The target was an ESAT-6-like protein from Bacillales.

Target sequence: MNSSHVRALARVFQTASDDIKTEEFKLKQSVQNHADEWKGKARDKFDSALEEAGVLFQRHSDNLYNISRELESAANEVDRVREEIERQRELERLARLKER

Starting minibinder sequence: EDEDDPPDRILRELRDSFRRNLRKVFRASMEEAEKVDDDDDRIYRIVIRAFGEFVEFGDELPPEYLSERDLAEEILEEFEEEFERRERRRRRRR

Structure prediction before any mutation:
Amino acid sequence: MNSSHVRALARVFQTASDDIKTEEFKLKQSVQNHADEWKGKARDKFDSALEEAGVLFQRHSDNLYNISRELESAANEVDRVREEIERQRELERLARLKER
Amino acid sequence: EDEDDPPDRILRELRDSFRRNLRKVFRASMEEAEKVDDDDDRIYRIVIRAFGEFVEFGDELPPEYLSERDLAEEILEEFEEEFERRERRRRRRR
Repeated sequence: MNSSHVRALARVFQTASDDIKTEEFKLKQSVQNHADEWKGKARDKFDSALEEAGVLFQRHSDNLYNISRELESAANEVDRVREEIERQRELERLARLKER
Repeated sequence: EDEDDPPDRILRELRDSFRRNLRKVFRASMEEAEKVDDDDDRIYRIVIRAFGEFVEFGDELPPEYLSERDLAEEILEEFEEEFERRERRRRRRR
């Protein structure tokens, strides 16, 4: 098994996490740019919905980051197992050479 | 209530951003998962759990995001079906 593909998967989720943070920042700027175009109860209702959605997107970004870390940990374990197998094969090769 | 009011436009932009992110993650995940060794089911289980969290996140979205939740559910189902299809191939080879 090749850990490079597992690390590529980890990067997918890391990039997705970063993209969500970037998009949230852009939306905050867009809200500020349009802040005075309308007022009243509709504005208050929108501000509440936007704040609620923002909390959910931040949590989602954090969850994607955690998944990326889990995949990196899995990739590290794959490397550890592969290194142990190669060490055992090298010891066997050296033992055979001594027989000659 | 006009669809082009700034609040409605901003909410639509937020929904479009989530949808683009979800589709990007799904496409990239499928492409990389196809390269992973068939004998390493733990990686597929992590990715399946990840899409399960997308569904849980979608369930918490306000009603205005209902289509985004449904999309996340559809994508999770497609990934689970692909994983089950790969498990069946492995069993038949044995």

All structures and effects described here came from a structure prediction model, not from measurement, and real binding may differ.

The first mutant carried I43L, in the binder's second helix, where isoleucine had packed against target V6. It was predicted to bind more weakly than the starting design, and I43 was retained. No reliable binding pose emerged. Since leucine matches isoleucine in size and hydrophobicity, the position of the branch may have mattered.

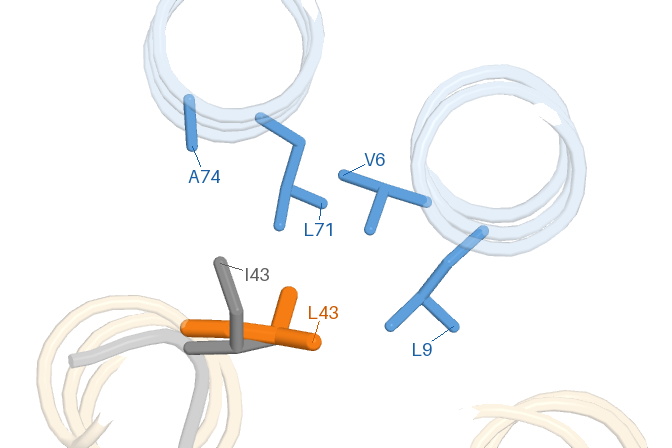
I43L with target V6, L9, L71 and A74; in the close-ups, the old side chain is gray, the new one orange and target residues blue. Dashes in these pictures mark polar contacts in a single prediction; the text goes by what most predictions agree on, which may be fewer bonds.

S17L replaced a serine in the binder's first helix that lay against target E23. Predicted binding was improved, and this mutant became the best design so far. The leucine kept that contact and also reached target I20 and F57, probably covering a hydrophobic patch that serine was too small and polar to use. Elsewhere, binder E53 gained a hydrogen bond to target H60, while the binder's loop lost contact with target M1.

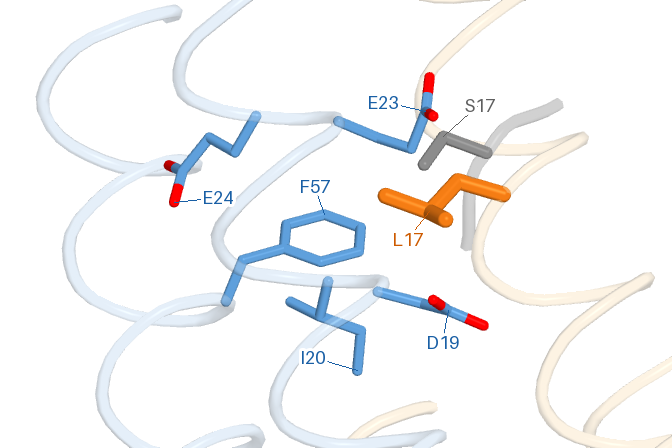
S17L with target D19, I20, E23, E24 and F57.

In the second helix, binder I46 rested on target E70 and L71. With I46D, predicted affinity was much lower, and the substitution was dropped. The complex could not be modelled with confidence. Aspartate would have removed hydrophobic cover from target L71 and placed a negative charge beside E70, both plausible penalties.

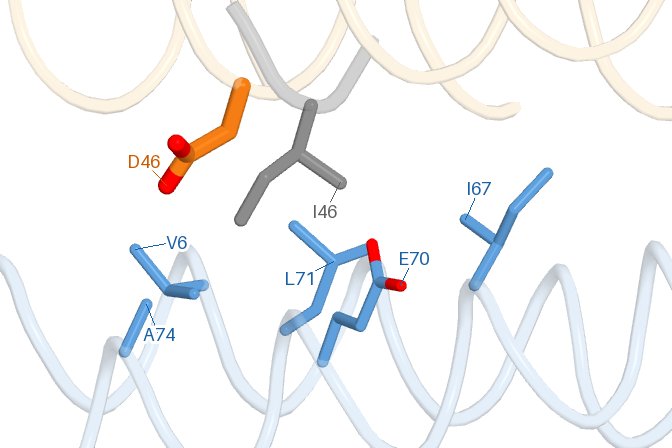
I46D with target V6, I67, E70, L71 and A74.

P7E altered the start of the first helix, where proline contacted target W38 and F46. Predicted binding was essentially unchanged, so P7 stayed. The glutamate touched only F46, and binder R20 gained a salt bridge to target E23. The proline's contact with W38 therefore seemed dispensable, or its loss was offset.

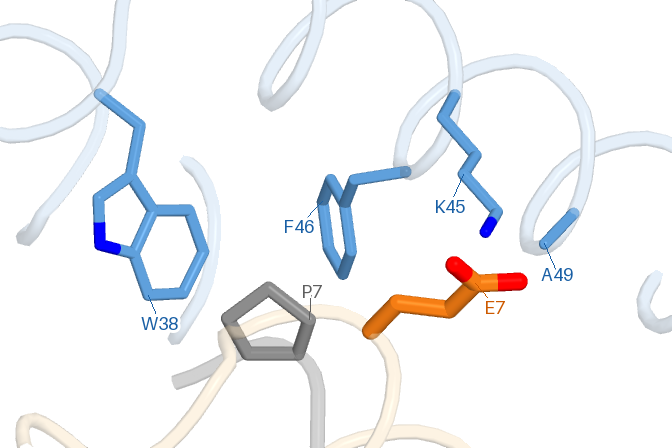
P7E with target W38, K45, F46 and A49.

E53S shortened a second-helix side chain that both hydrogen-bonded to and packed against target H60 and N63. This made little difference to predicted affinity and was not adopted. Serine only grazed N63, while binder V47 gained contact with target F13. The lost hydrogen bonds may have been worth little, as water can satisfy such groups too.

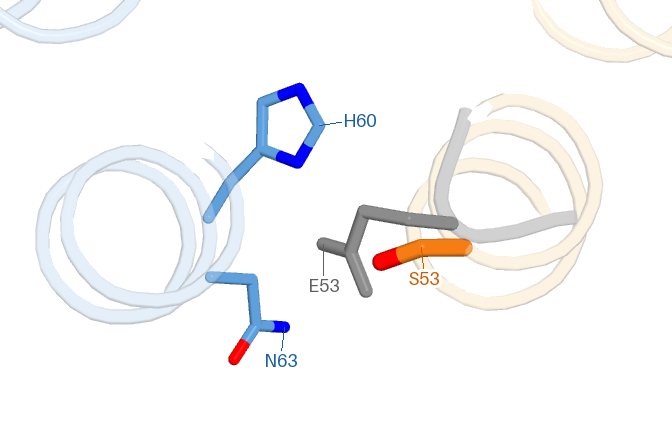
E53S with target H60 and N63.

Binder L14, in the first helix, lay against target L27 and F57 and was changed in L14R. The mutant was predicted to bind much more tightly and became the best design so far. Arginine preserved both contacts, added packing on target L50 and A53, and formed a salt bridge with E24 and a hydrogen bond to the L50 backbone. Its long aliphatic stem apparently did the work of leucine, while its charged tip reached polar partners that leucine could not engage.

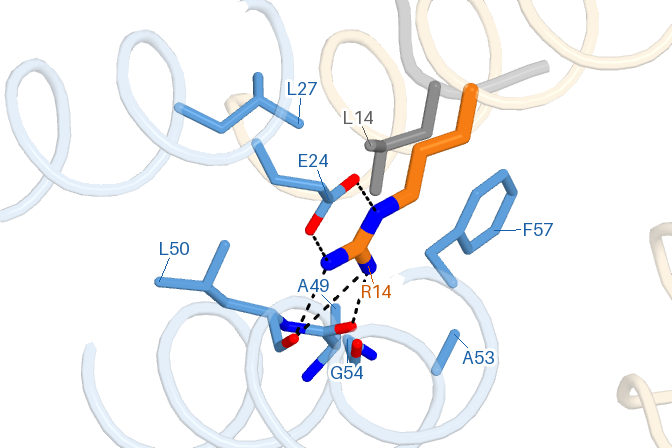
L14R with target E24, L27, A49, L50, A53, G54 and F57.

The neighbouring binder residue, E13, made only a glancing contact with target L27. E13P reduced predicted binding and was set aside. The proline brushed target E23, and contacts shifted as far away as binder I43, which lost target L71. Proline lacks the backbone hydrogen that a helix needs, so distortion of the first helix was a likelier cause than loss of the glutamate's contact.

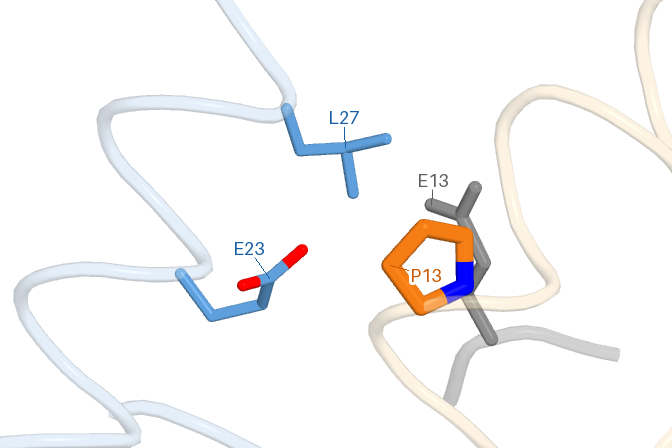
E13P with target E23 and L27.

N21F replaced a first-helix asparagine that packed on target A16 and hydrogen-bonded to its backbone. Predicted affinity fell sharply, and N21 was kept. The phenylalanine contacted target A16, D19 and I20, but the binder shifted and its R14 lost the salt bridge to target E24. The ring could not make the hydrogen bond and was probably too bulky for the original arrangement.

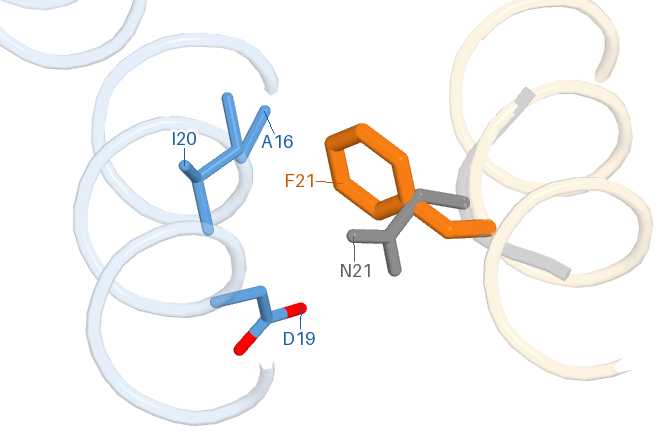
N21F with target A16, D19 and I20, the old binder laid onto the new pose.

K24V/D40M/F57K changed three binder sites. K24, in the first helix, had packed on target V12 and paired with D19; D40, in the loop, had skimmed target M1 and V78; and F57, in the second helix, had lain against target L56, F57 and H60. The mutant was predicted to bind far more weakly and was discarded. It yielded no dependable pose. Losing a salt bridge or putting lysine against hydrophobic residues could each have hurt, but the effects could not be separated.

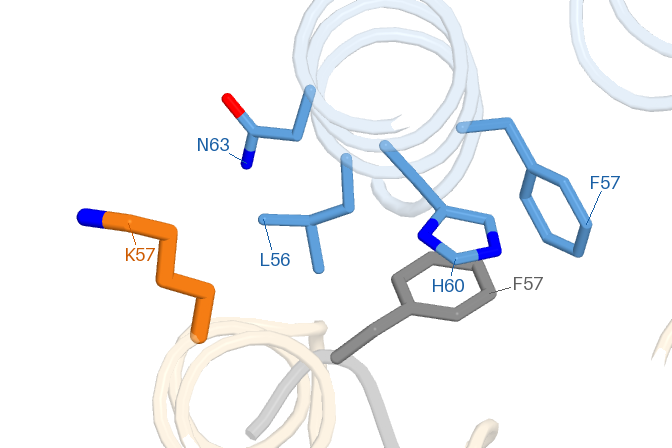
F57K with target L56, F57, H60 and N63, the variant laid onto the earlier design's pose.

R42A truncated an arginine in the second helix that contacted target A74. Predicted binding remained about the same, and the best design so far stood. Alanine made no persistent contact with the target, suggesting that the arginine had contributed little.

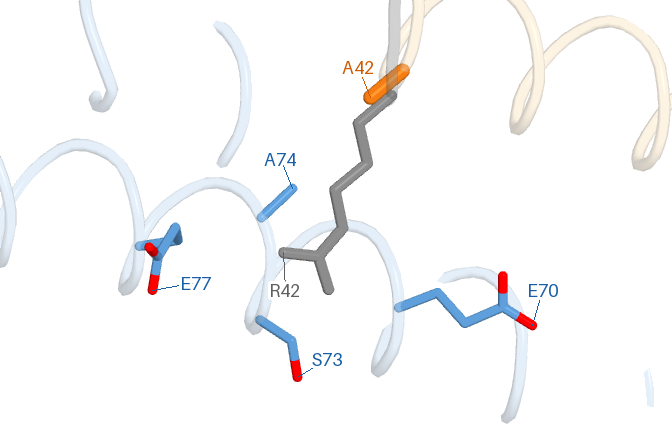
R42A with target E70, S73, A74 and E77.

R14S removed the binder arginine that paired with target E24, hydrogen-bonded to the L50 backbone and packed on L27, L50, A53 and F57. Predicted binding was greatly reduced, so R14 remained. Serine contacted only target F57. With both serine and leucine well behind arginine, the position seemed to reward the combination of length and a positive, hydrogen-bonding tip.

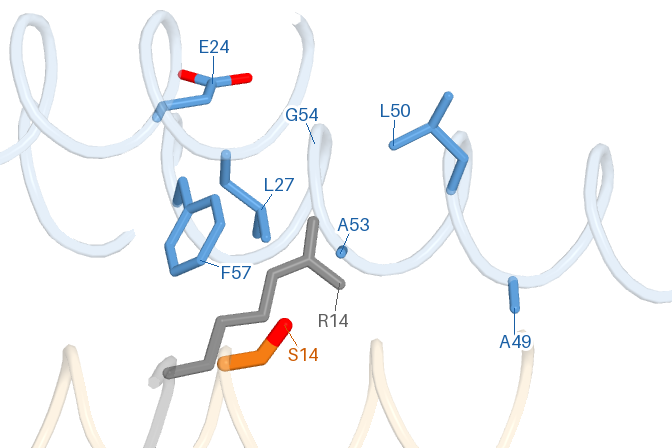
R14S with target E24, L27, A49, L50, A53, G54 and F57.

In V25N/I43M/I46V, the binder residues replaced had packed on target F13 (V25), V6 and L71 (I43), and E70 and L71 (I46). The mutant had a much lower predicted affinity and was not pursued. The model found no convincing pose. A polar side chain beside target F13 and reshaped packing around L71 were both possible causes, though no one substitution could be blamed.

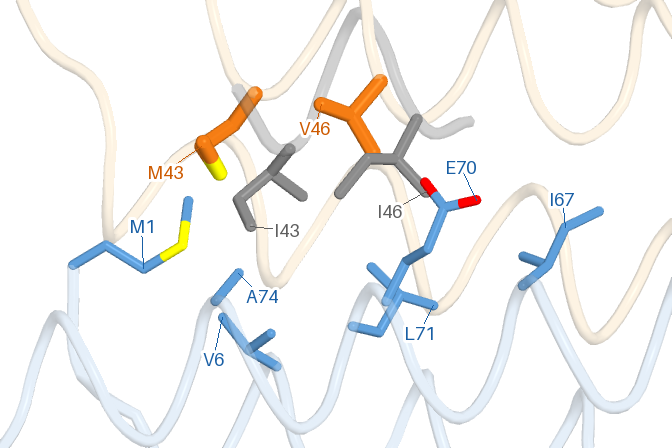
I43M and I46V with target M1, V6, I67, E70, L71 and A74, the variant laid onto the earlier design's pose.

P6E/D39P/A50G combined substitutions at binder P6, which contacted target W38 and F46 from the first helix, D39, a loop residue with no lasting target contact, and A50, which packed on target F13 and I67 from the second helix. This mutant was predicted to bind more tightly, and all three were carried forward. E6 kept both aromatic contacts, P39 stayed clear of the target, and G50 only lightly touched target F13, L64 and I67. Proline may have stiffened the loop, or glycine let the helices settle differently, but the contacts did not explain the gain or identify its source.

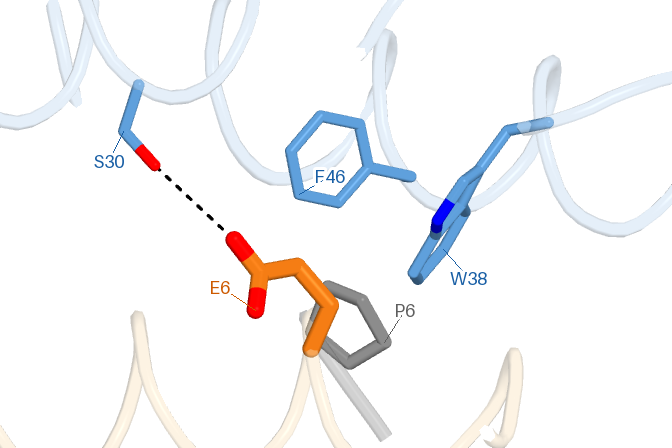
P6E with target S30, W38 and F46.

Next came R42K/G50I/Y65R. Binder R42 had grazed target A74 and E77, G50 had sat near target F13, L64 and I67, and Y65, in the loop after the second helix, had packed on target F57. Predicted binding was severely reduced, and none of the three was kept. No trustworthy pose was obtained. Because position 42 had tolerated alanine, crowding by I50 or loss of the tyrosine's packing seemed likelier causes, although neither was tested alone.

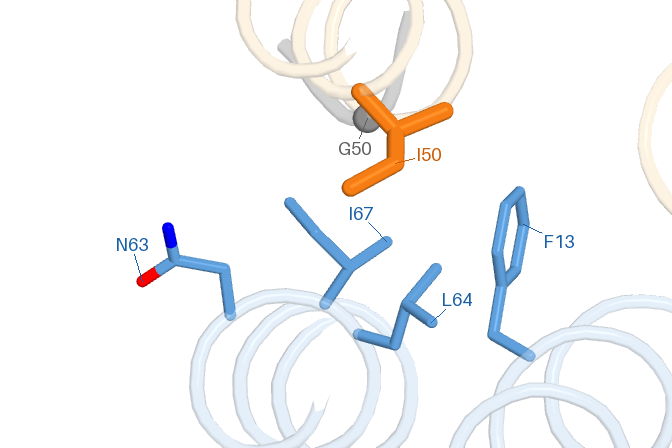
G50I with target F13, N63, L64 and I67.

Binder E77, in the third helix, had no regular contact with the target. Reversing its charge with E77R left predicted affinity effectively unchanged, and the glutamate was retained. Arginine made no lasting contact either, as expected of a position away from the interface.

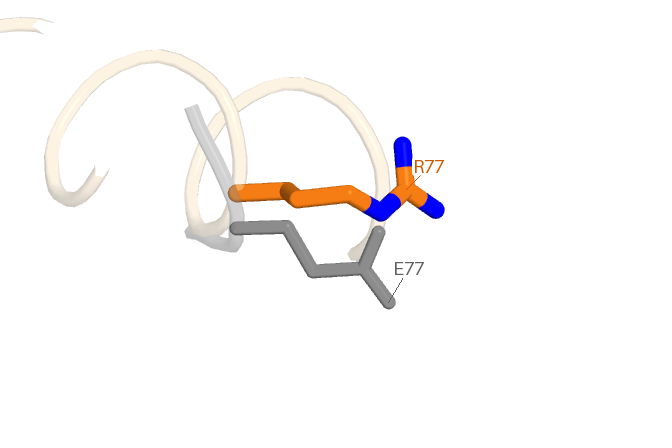
E77R, with no target residue close enough to be drawn.

V47E replaced a second-helix valine in light contact with target L9, F13 and L71. The mutant was predicted to bind much more weakly and was rejected. Its placement on the target was uncertain. Slight as the valine's contacts were, its surroundings were hydrophobic, and burying a charge there was probably costly.

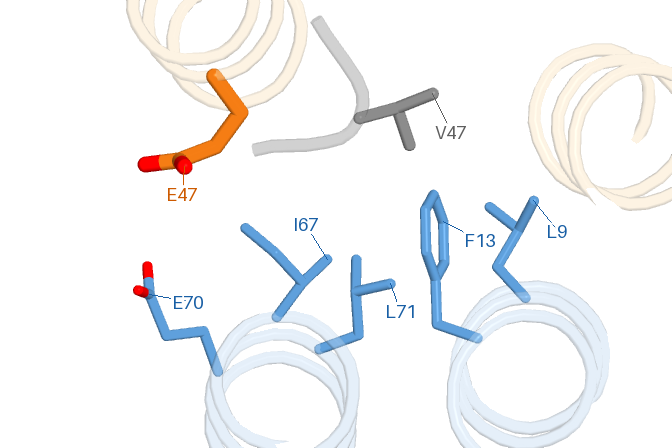
V47E with target L9, F13, I67, E70 and L71, the variant laid onto the earlier design's pose.

R20S/V47L/F57W altered binder R20, which skimmed target E23, binder V47, near target L9, F13 and L71, and binder F57, which packed on target L56, F57 and H60. Predicted affinity was far lower, leaving the best design so far in place. S20 had no consistent contact, L47 packed on target L9 and F13, and W57 lay on target R59 and H60, away from L56 and F57. Binder R14 also lost a hydrogen bond to the backbone of target A49. The larger side chains may have disturbed the fit, but their individual effects remained unknown.

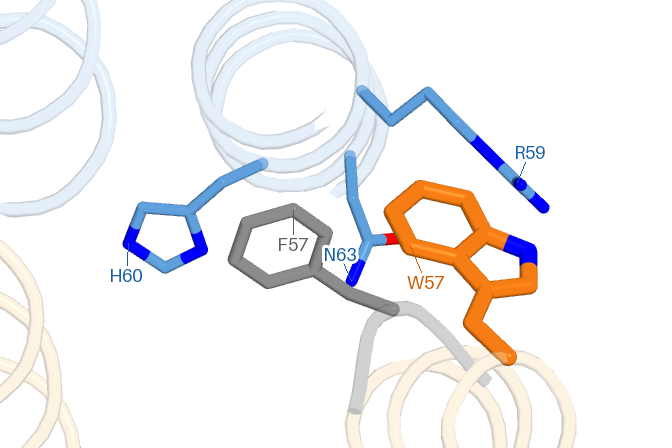
F57W with target R59, H60 and N63, the old binder laid onto the new pose.

S29L enlarged a first-helix serine that just reached target L9 and F13. Predicted binding was reduced, and the serine stayed. Leucine packed on target L9, but binder R14 lost its hydrogen bond to the target A49 backbone and its contact with L50. The added bulk may have nudged the helix, trading valuable distant contacts for a local one.

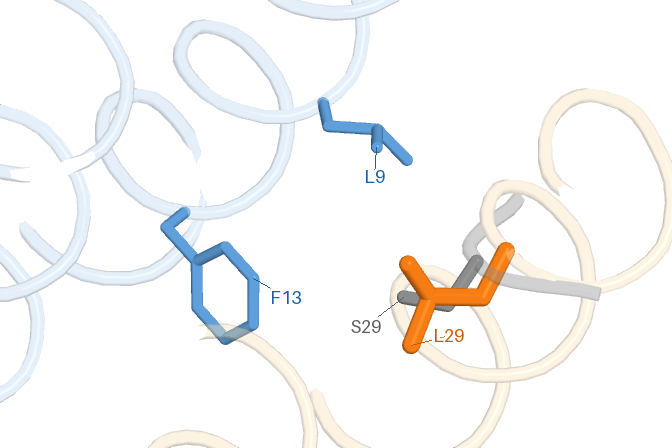
S29L with target L9 and F13.

The best design overall carried P6E/L14R/S17L/D39P/A50G. It had a confidently modelled interface and was predicted to bind much more tightly than the starting design.

Final sequence: EDEDDEPDRILRERRDLFRRNLRKVFRASMEEAEKVDDPDDRIYRIVIRGFGEFVEFGDELPPEYLSERDLAEEILEEFEEEFERRERRRRRRR

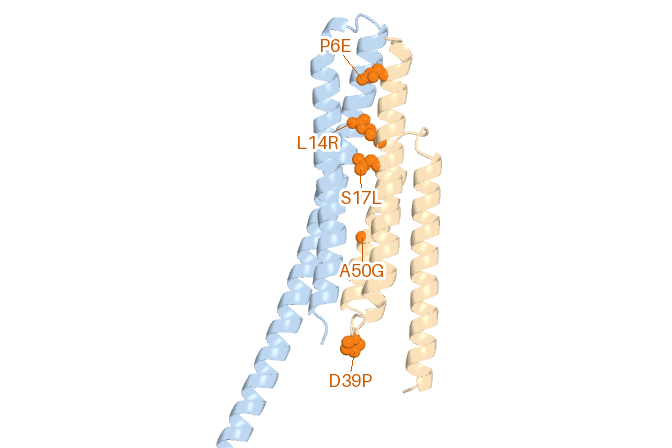
The final complex, with the target pale blue, the binder pale orange and side chains that differ from the start as orange spheres.

The predictions favored a binder with two helices covering the target's hydrophobic surface and polar groups placed to meet specific partners. The clearest preferences were arginine at binder position 14, spanning target L27, L50, A53 and F57 to reach E24 and backbone oxygens, and leucine at 17, against target I20 and F57. Binder position 21 favored the compact, hydrogen-bonding asparagine beside target A16, and 29 favored serine over leucine. In the second helix, the predictions favored isoleucine at 43 and 46, near target V6 and L71, and an uncharged residue such as valine at 47. Valine at 25, a small residue at 50 and phenylalanine at 57 also appeared suitable, although these were changed only in combinations. Binder positions 7, 42, 53 and 77 tolerated the substitutions tried. The predictions disfavored acidic residues at 46 and 47, proline at 13 within the first helix, and added bulk that gained local contacts at the expense of those made by binder R14.